# Mutational Trials of a Nanobody against an Integration Host Factor-like Domain

## The target and its site

The target is an integration host factor-like helix-two turn-helix domain-containing protein from an Actinomycetota bacterium, and the sequence used may be one domain of it. Integration host factor itself is a bacterial protein that binds and bends DNA.

Target sequence: MASAPTTRKTRELLLAEASKLRGQISEMLAEIADEKFSLDDLLNRRQDQVLAQIYVVKVLEKFSKIGKVRAREGLDALHIAHKHRFGDLNAEQANVLLREFKQ

The site combines helix and loop. The helical residues are Glu73, Asp76, Ala77, Leu78, Glu92, Val96 and Arg99. The loop runs from His79 to His84 and contains three histidines (His79, His82, His84) and Lys83. The surface is therefore acidic on one side, rich in histidine on the other, with a small greasy patch between them.

The binder is a nanobody, a single antibody domain that makes most of its contacts through three loops, CDR1 to CDR3.

Starting binder sequence: QVQLVESGGGLVQAGGSLRLSCAASGSTVSNLHFGWYRQAPGKERELVAAISKYRGKTYYADSVKGRFTISRDNAKNTVYLQMNSLKPEDTAVYYCAARRSDSDTDYWGQGTQVTVSS

Residues of both chains are numbered sequentially along the sequences shown. Structures and binding outcomes alike are computed, not measured. Each trial is compared with the reference, the best design so far, which at first is the starting binder.

## Trial 1: tyrosine 54 to serine

Tyr54 sits in CDR2, where it lies against the target's Glu73 and hydrogen-bonds to Asp76. The mutation replaces this large aromatic side chain with a small polar one.

Grafting serine 54 onto the reference is predicted to improve its grip on the target, and the mutation is carried forward. Ser54 itself has no steady target contact. Around it, binder Leu47 now meets His79, Ser52 shifts from Ala77 to Asp76, and Lys57 reaches Ala77, while backbone hydrogen bonds from Gly35 to His79 and from Asp102 to Asp76 disappear. The smaller side chain possibly lets its neighbours settle closer.

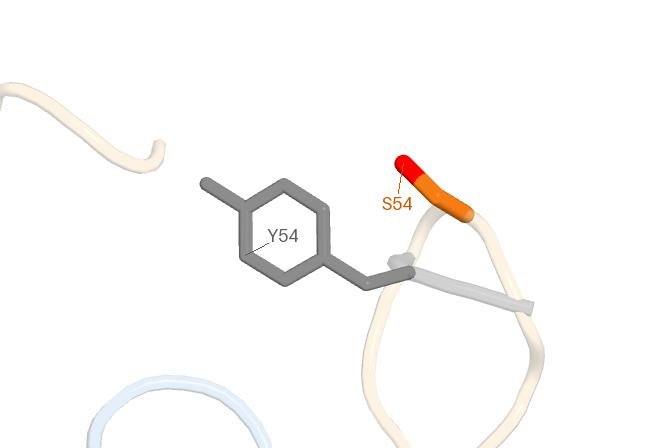
Tyrosine 54 to serine, with the old side chain in gray and the new one in orange; no target residue is close enough to be drawn. Dashes in these pictures mark polar contacts in a single prediction; the text follows the consensus of the predictions, so the two can differ.

## Trial 2: serine 52 to glutamate, with serine 103 to tyrosine

Ser52, in CDR2, rests against the target's Asp76. Ser103, in CDR3, only grazes Ala81. One mutation adds a negative charge, the other a bulky aromatic ring.

Introduced into the binder, the pair gives a predicted affinity that is severely compromised, and the reference stands. The model finds no reliable placement for either new side chain. A likely contributor is repulsion between Glu52 and the acidic Asp76, though the trial does not separate the two mutations.

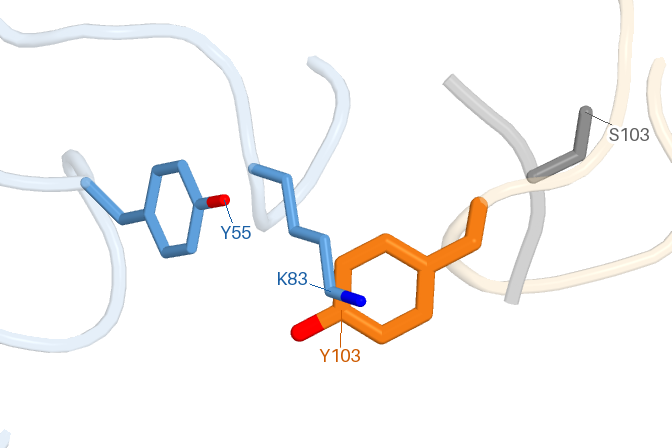
Serine 103 to tyrosine, laid onto the earlier design's pose, with target residues Tyr55 and Lys83.

## Trial 3: histidine 33 to asparagine, with aspartate 106 to leucine

His33, in CDR1, lies against the target's Asp76. Asp106, late in CDR3, hydrogen-bonds to His79. The first mutation exchanges one polar side chain for a smaller one; the second exchanges a charge for a greasy side chain.

For this pair, the predicted binding call is improved relative to the reference, and both mutations are carried forward. Asn33 stays against Asp76 and adds a hydrogen bond to it, while its backbone bonds to His79. Leu106 merely skims His79. Elsewhere, binder Tyr37 gains a hydrogen bond to His79, Ala50 comes to rest on the same histidine, and Ser52 reaches Ala77. Leu47 leaves His79, and binder Glu46 no longer sits near the like-charged Glu92. The new polar contacts at Asp76 plausibly help, but the share of each mutation is unknown.

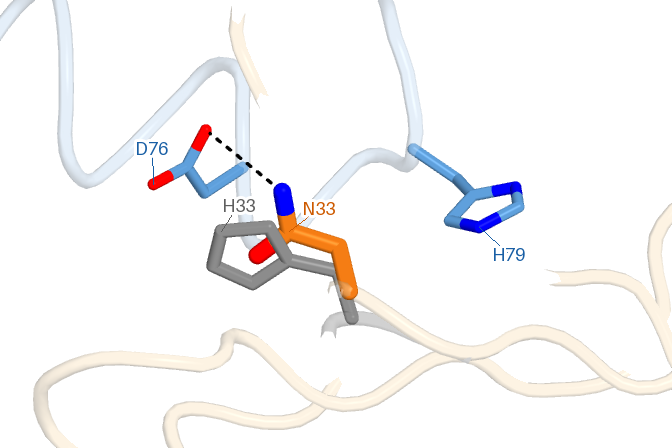
Histidine 33 to asparagine, with target residues Asp76 and His79.

## Trial 4: lysine 57 to tyrosine

Lys57, in CDR2, lies along the target's Glu73 and Ala77 and forms a salt bridge with Glu100. Tyrosine offers an aromatic ring but no positive charge.

Tagged with tyrosine 57, the binder is now predicted to bind the target less readily, and the mutation is dropped. Tyr57 keeps only the contact with Glu73, and Ser52 loses its touch on Ala77. The missing salt bridge is the most visible change, but the trial does not show that it accounts for the drop.

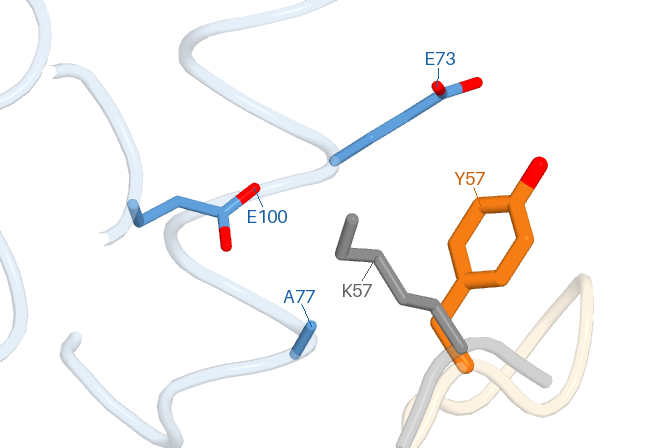
Lysine 57 to tyrosine, with target residues Glu73, Ala77 and Glu100.

## Trial 5: alanine 97 to glutamine

Ala97, at the base of CDR3, just brushes the target's His79. Glutamine is longer and polar.

Grafting glutamine 97 onto the reference is predicted to loosen its grip on the target by a wide margin, so the reference is unchanged. Gln97 does gain a hydrogen bond to His79. In exchange, the hydrogen bonds to that histidine from the Asn33 backbone and from Tyr37 vanish, and binder Asp104 leaves His84. The larger side chain probably crowds a place suited to a small one.

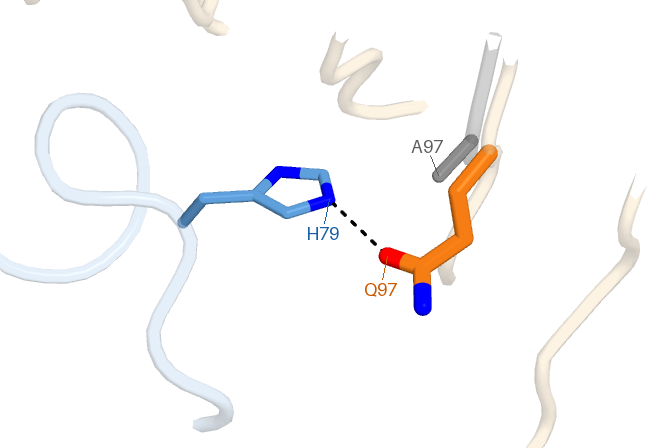
Alanine 97 to glutamine, with target residue His79.

## Trial 6: serine 52 to asparagine, with tyrosine 59 to tryptophan

Ser52 now hydrogen-bonds to the target's Glu73 and lies against Asp76 and Ala77. Tyr59, also in CDR2, covers Leu78 and Val96. Both mutations enlarge the side chain while avoiding new charge.

Introduced into the binder, the pair gives a predicted affinity that is heavily compromised, and neither mutation is kept. Asn52 retains Asp76 and Ala77 but not the bond to Glu73. Trp59 covers the same two residues as before, and Ala50 loses His79. Extra bulk in a close-fitting region may be the cost, but the mutations cannot be told apart.

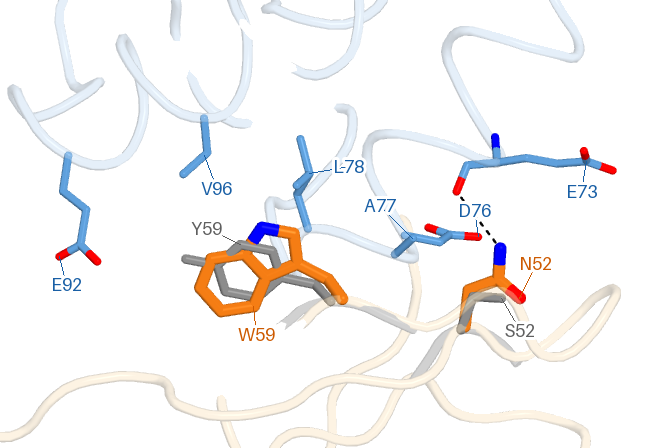
Serine 52 to asparagine and tyrosine 59 to tryptophan, with target residues Glu73, Asp76, Ala77, Leu78, Glu92 and Val96.

## Trial 7: glycine 35 to serine, with arginine 99 to threonine

Gly35, in CDR1, comes just within reach of the target's His79. The binder's Arg99, in CDR3, hydrogen-bonds through its side chain to the backbone of His79 and lies against His79 and Ala81. Threonine is shorter and uncharged.

For this pair, the predicted binding call is greatly weakened relative to the reference, which remains in place. Neither new residue has a dependable modelled position. Threonine is probably too short to replace arginine's reach across the loop, although serine 35 may share the blame.

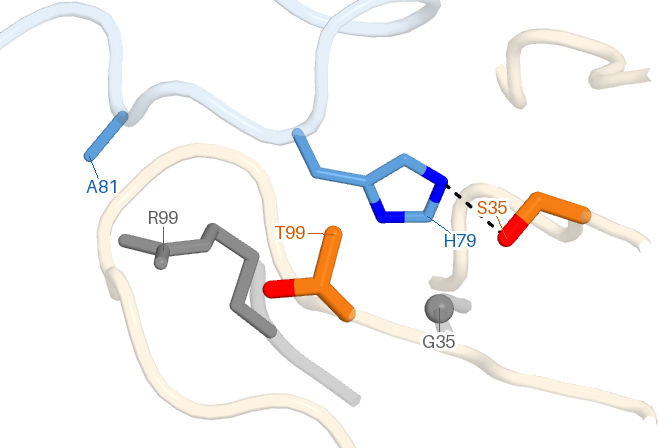
Arginine 99 to threonine and glycine 35 to serine, with target residues His79 and Ala81.

## Trial 8: aspartate 102 to proline

Asp102, in CDR3, lies against the target's Lys83, placing opposite charges side by side. Proline is uncharged and rigid.

Tagged with proline 102, the binder is now predicted to bind the target far less readily, and the mutation is set aside. The modelled position of Pro102 is not trustworthy enough to yield contacts. Loss of the negative charge beside Lys83 is a reasonable explanation.

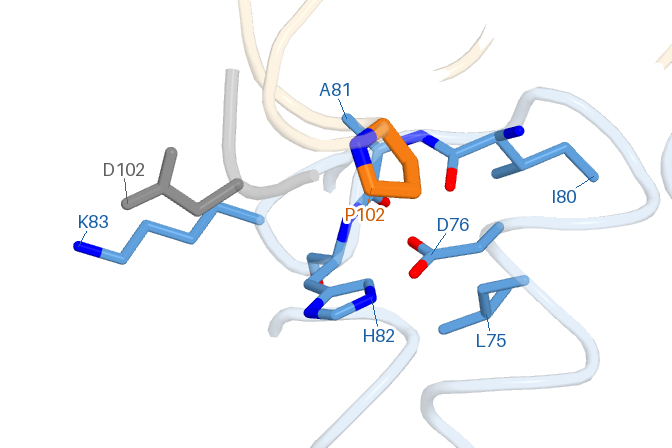
Aspartate 102 to proline, laid onto the earlier design's pose, with target residues Leu75, Asp76, Ile80, Ala81, His82 and Lys83.

## Trial 9: phenylalanine 34 to glycine, with lysine 53 to arginine

Phe34, in CDR1, makes slight contact with the target's His79, and Lys53, in CDR2, does the same with Asp76. The first mutation removes an aromatic side chain; the second preserves positive charge.

Grafting this pair onto the reference is predicted to loosen its grip on the target, and neither mutation is carried forward. Gly34 and Arg53 keep the same marginal contacts, and Ser54 even gains a hydrogen bond to Glu73. The contacts do not explain the loss.

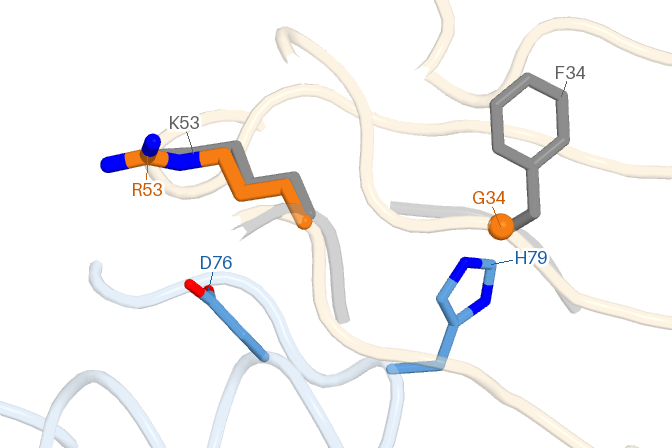
Phenylalanine 34 to glycine and lysine 53 to arginine, with target residues Asp76 and His79.

## Trial 10: aspartate 102 to glutamine

Asp102 is again the site, still resting against the target's Lys83. Glutamine is polar and flexible, but neutral.

Introduced into the binder, glutamine 102 gives a predicted affinity that is badly compromised, and aspartate stays. Gln102, too, lacks a credible modelled position. Proline and glutamine differ in shape but both lack the negative charge, which supports the idea that charge matters beside Lys83.

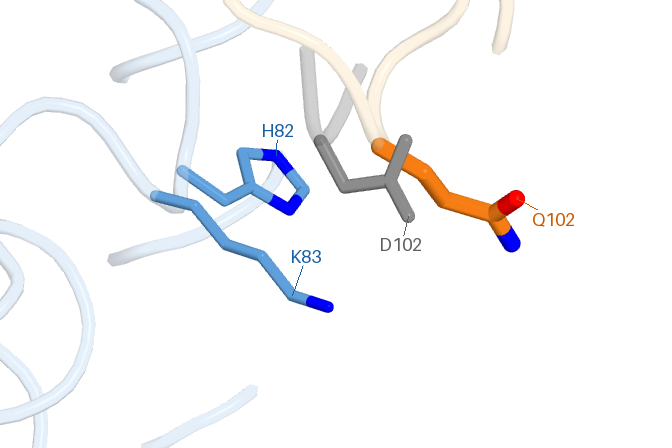
Aspartate 102 to glutamine, laid onto the earlier design's pose, with target residues His82 and Lys83.

## Trial 11: lysine 57 to leucine, with aspartate 104 to isoleucine

Lys57 touches the target's Glu73 and Ala77 and pairs with Glu100. Asp104, in CDR3, hydrogen-bonds to His84 and lies against it. Both mutations replace a charged side chain with a greasy one.

For this pair, the predicted binding call is improved relative to the reference, and both mutations are carried forward. Leu57 keeps Glu73 alone, Ile104 lightly touches Ala81, Lys83 and His84, and Ser52 loses Ala77. The contacts, fewer than before, do not explain the gain. Tyrosine 57 also gave up the salt bridge to Glu100 and fared worse, so that bridge alone does not decide the outcome.

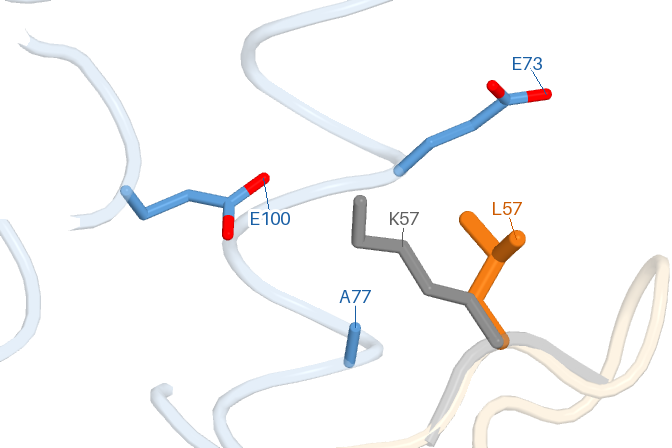
Lysine 57 to leucine, with target residues Glu73, Ala77 and Glu100.

## Trial 12: isoleucine 104 to methionine

Ile104 lightly touches the target's Ala81, Lys83 and His84. Methionine is also greasy, but more flexible.

Tagged with methionine 104, the binder is now predicted to bind the target about as before, and isoleucine is retained. Met104 lies more firmly against His84 but no longer reaches the other two residues. The similar greasy character of the two side chains probably explains the near tie.

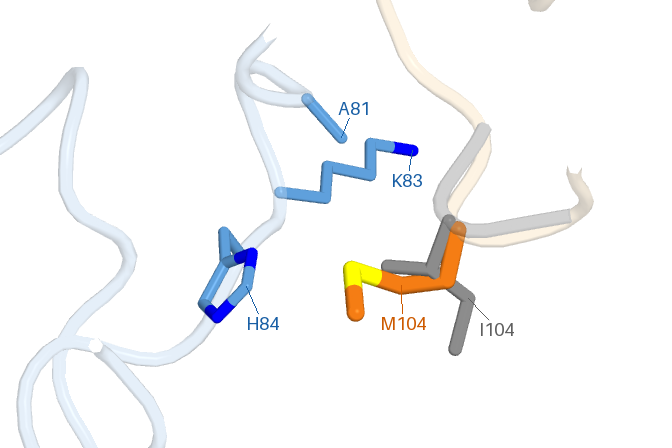
Isoleucine 104 to methionine, with target residues Ala81, Lys83 and His84.

## Trial 13: tyrosine 59 to arginine, with serine 101 to alanine

Tyr59 covers the target's Leu78 and Val96. Ser101, in CDR3, hydrogen-bonds to Asp76, lies against His82 and shares a backbone-to-backbone hydrogen bond with it.

Grafting this pair onto the reference is predicted to leave its grip on the target roughly unchanged, and the reference is kept. Arg59 gives up Val96 but touches Ala77 and Leu78 and forms a salt bridge with Glu100. Ala101 loses the bond to Asp76 yet keeps both contacts with His82. The new salt bridge may offset the lost contacts.

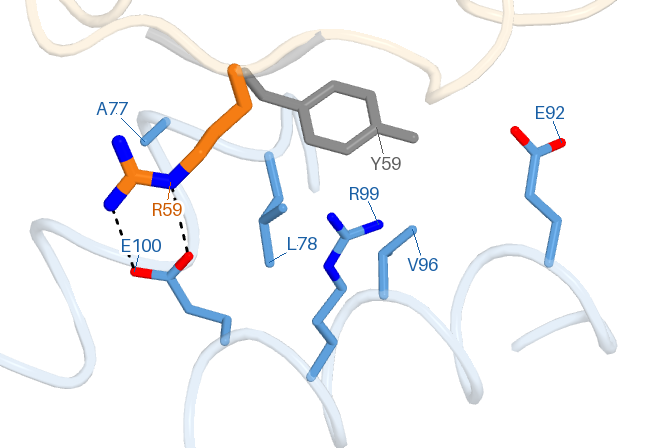
Tyrosine 59 to arginine, with target residues Ala77, Leu78, Glu92, Val96, Arg99 and Glu100.

## Trial 14: arginine 55 to lysine, with arginine 99 to serine

Arg55, in CDR2, forms a salt bridge with the target's Glu73 and lies against it. The binder's Arg99 hydrogen-bonds to the backbone of His79 and rests on Ala81. The first mutation keeps the positive charge; the second removes it.

Introduced into the binder, the pair gives a predicted affinity that is strongly compromised, and both mutations are dropped. Lys55 reproduces both contacts with Glu73. Ser99 still hydrogen-bonds to His79 but loses Ala81, and Asp102 leaves Lys83. Leu57 gains Ala77, while Glu46 again nears the like-charged Glu92. The shorter, neutral serine is the likelier source of the loss, though the pair does not prove it.

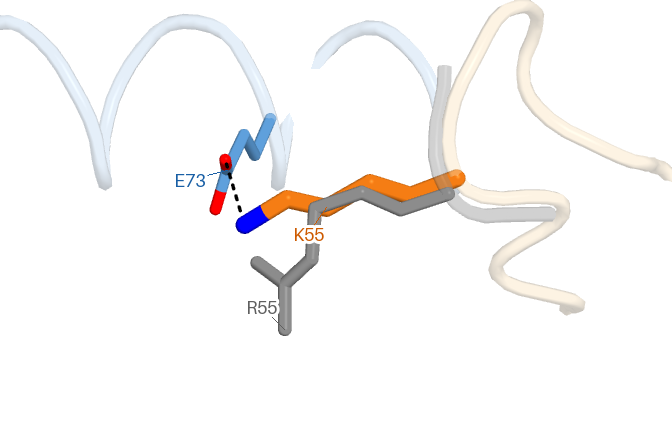
Arginine 55 to lysine, with target residue Glu73.

## Trial 15: alanine 98 to isoleucine, with leucine 106 to tryptophan

Ala98 and Leu106, both in CDR3, each make only glancing contact with the target's His79. Both mutations add greasy bulk.

For this pair, the predicted binding call is much weakened relative to the reference, which is retained. Neither new side chain is placed with any certainty. Crowding near His79 is a plausible cause, without showing which mutation matters more.

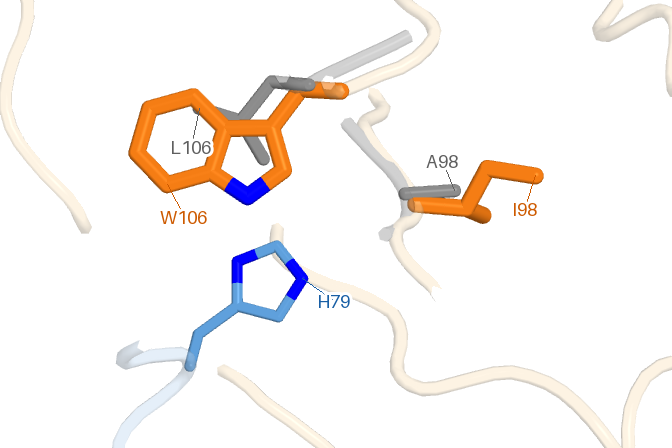
Leucine 106 to tryptophan and alanine 98 to isoleucine, with target residue His79.

## Trial 16: asparagine 33 to histidine, with serine 101 to arginine

Asn33 hydrogen-bonds to the target's Asp76, lies against it, and bonds to His79 through its backbone. Ser101 hydrogen-bonds to Asp76 and holds His82. The first mutation restores the starting residue; the second brings in a long, charged side chain.

Tagged with this pair, the binder is now predicted to bind the target much less readily, and neither mutation is adopted. The model gives no secure position for either residue. Arginine's size may disrupt the close contact with His82, but the effects remain unseparated.

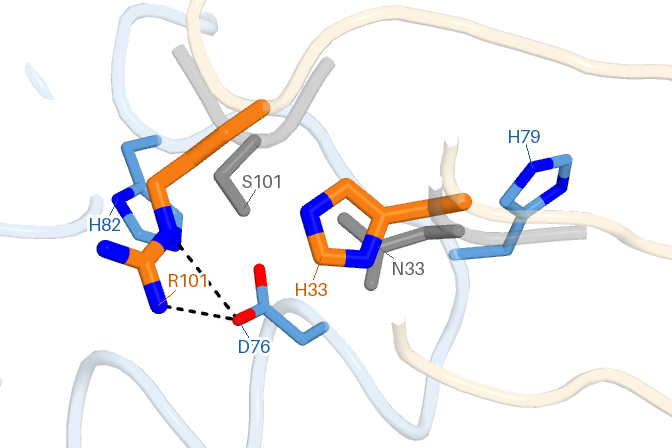
Serine 101 to arginine and asparagine 33 to histidine, with target residues Asp76, His79 and His82.

## The final design

The best design is the reference set in Trial 11. It differs from the starting binder by asparagine 33, serine 54, leucine 57, isoleucine 104 and leucine 106. It is predicted to bind far better than the start, through an interface modelled with confidence.

Final binder sequence: QVQLVESGGGLVQAGGSLRLSCAASGSTVSNLNFGWYRQAPGKERELVAAISKSRGLTYYADSVKGRFTISRDNAKNTVYLQMNSLKPEDTAVYYCAARRSDSITLYWGQGTQVTVSS

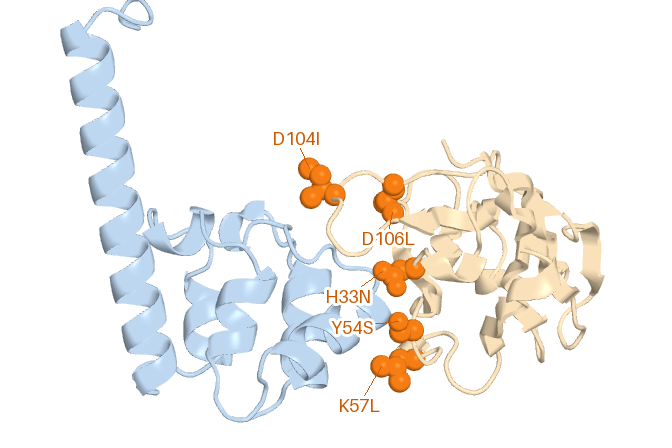
The whole final complex, with the target in pale blue, the binder in pale orange, and the side chains that differ from the start as orange spheres.

## What this target wants from a binder

The predictions favor a binder that matches the site's charges and keeps small side chains where the chains meet closely. The clearest lesson is at position 102, where aspartate is favored beside the target's Lys83: two different neutral replacements, each tried alone, cost a great deal. Position 97 favors alanine over the longer glutamine, and position 54 favors serine over tyrosine.

Arginine is favored at binder position 99, where it holds the His79 loop. Threonine and serine both accompany large losses, though each arrived with a second mutation. Arginine 55 pairs with Glu73; lysine keeps that contact, but its own effect is untested. Asparagine 33 suits Asp76 and His79 in the model, and its gain came jointly with leucine 106.

Small serine is favored at position 52, since glutamate and asparagine both appear in much weaker pairs. Position 101 seems to accept serine or alanine, while arginine appears in a losing pair. At position 59, tyrosine covers Leu78 and Val96, and arginine looks tolerable alongside alanine 101.

Greasy side chains are favored at 57 and 104, with isoleucine and methionine nearly equal at 104. Tyrosine at 57 is not favored. The predictions advise against adding negative charge near Asp76, bulk around His79, or neutral substitutes for aspartate 102. Where mutations were tried only in pairs, testing them singly would be the natural next step.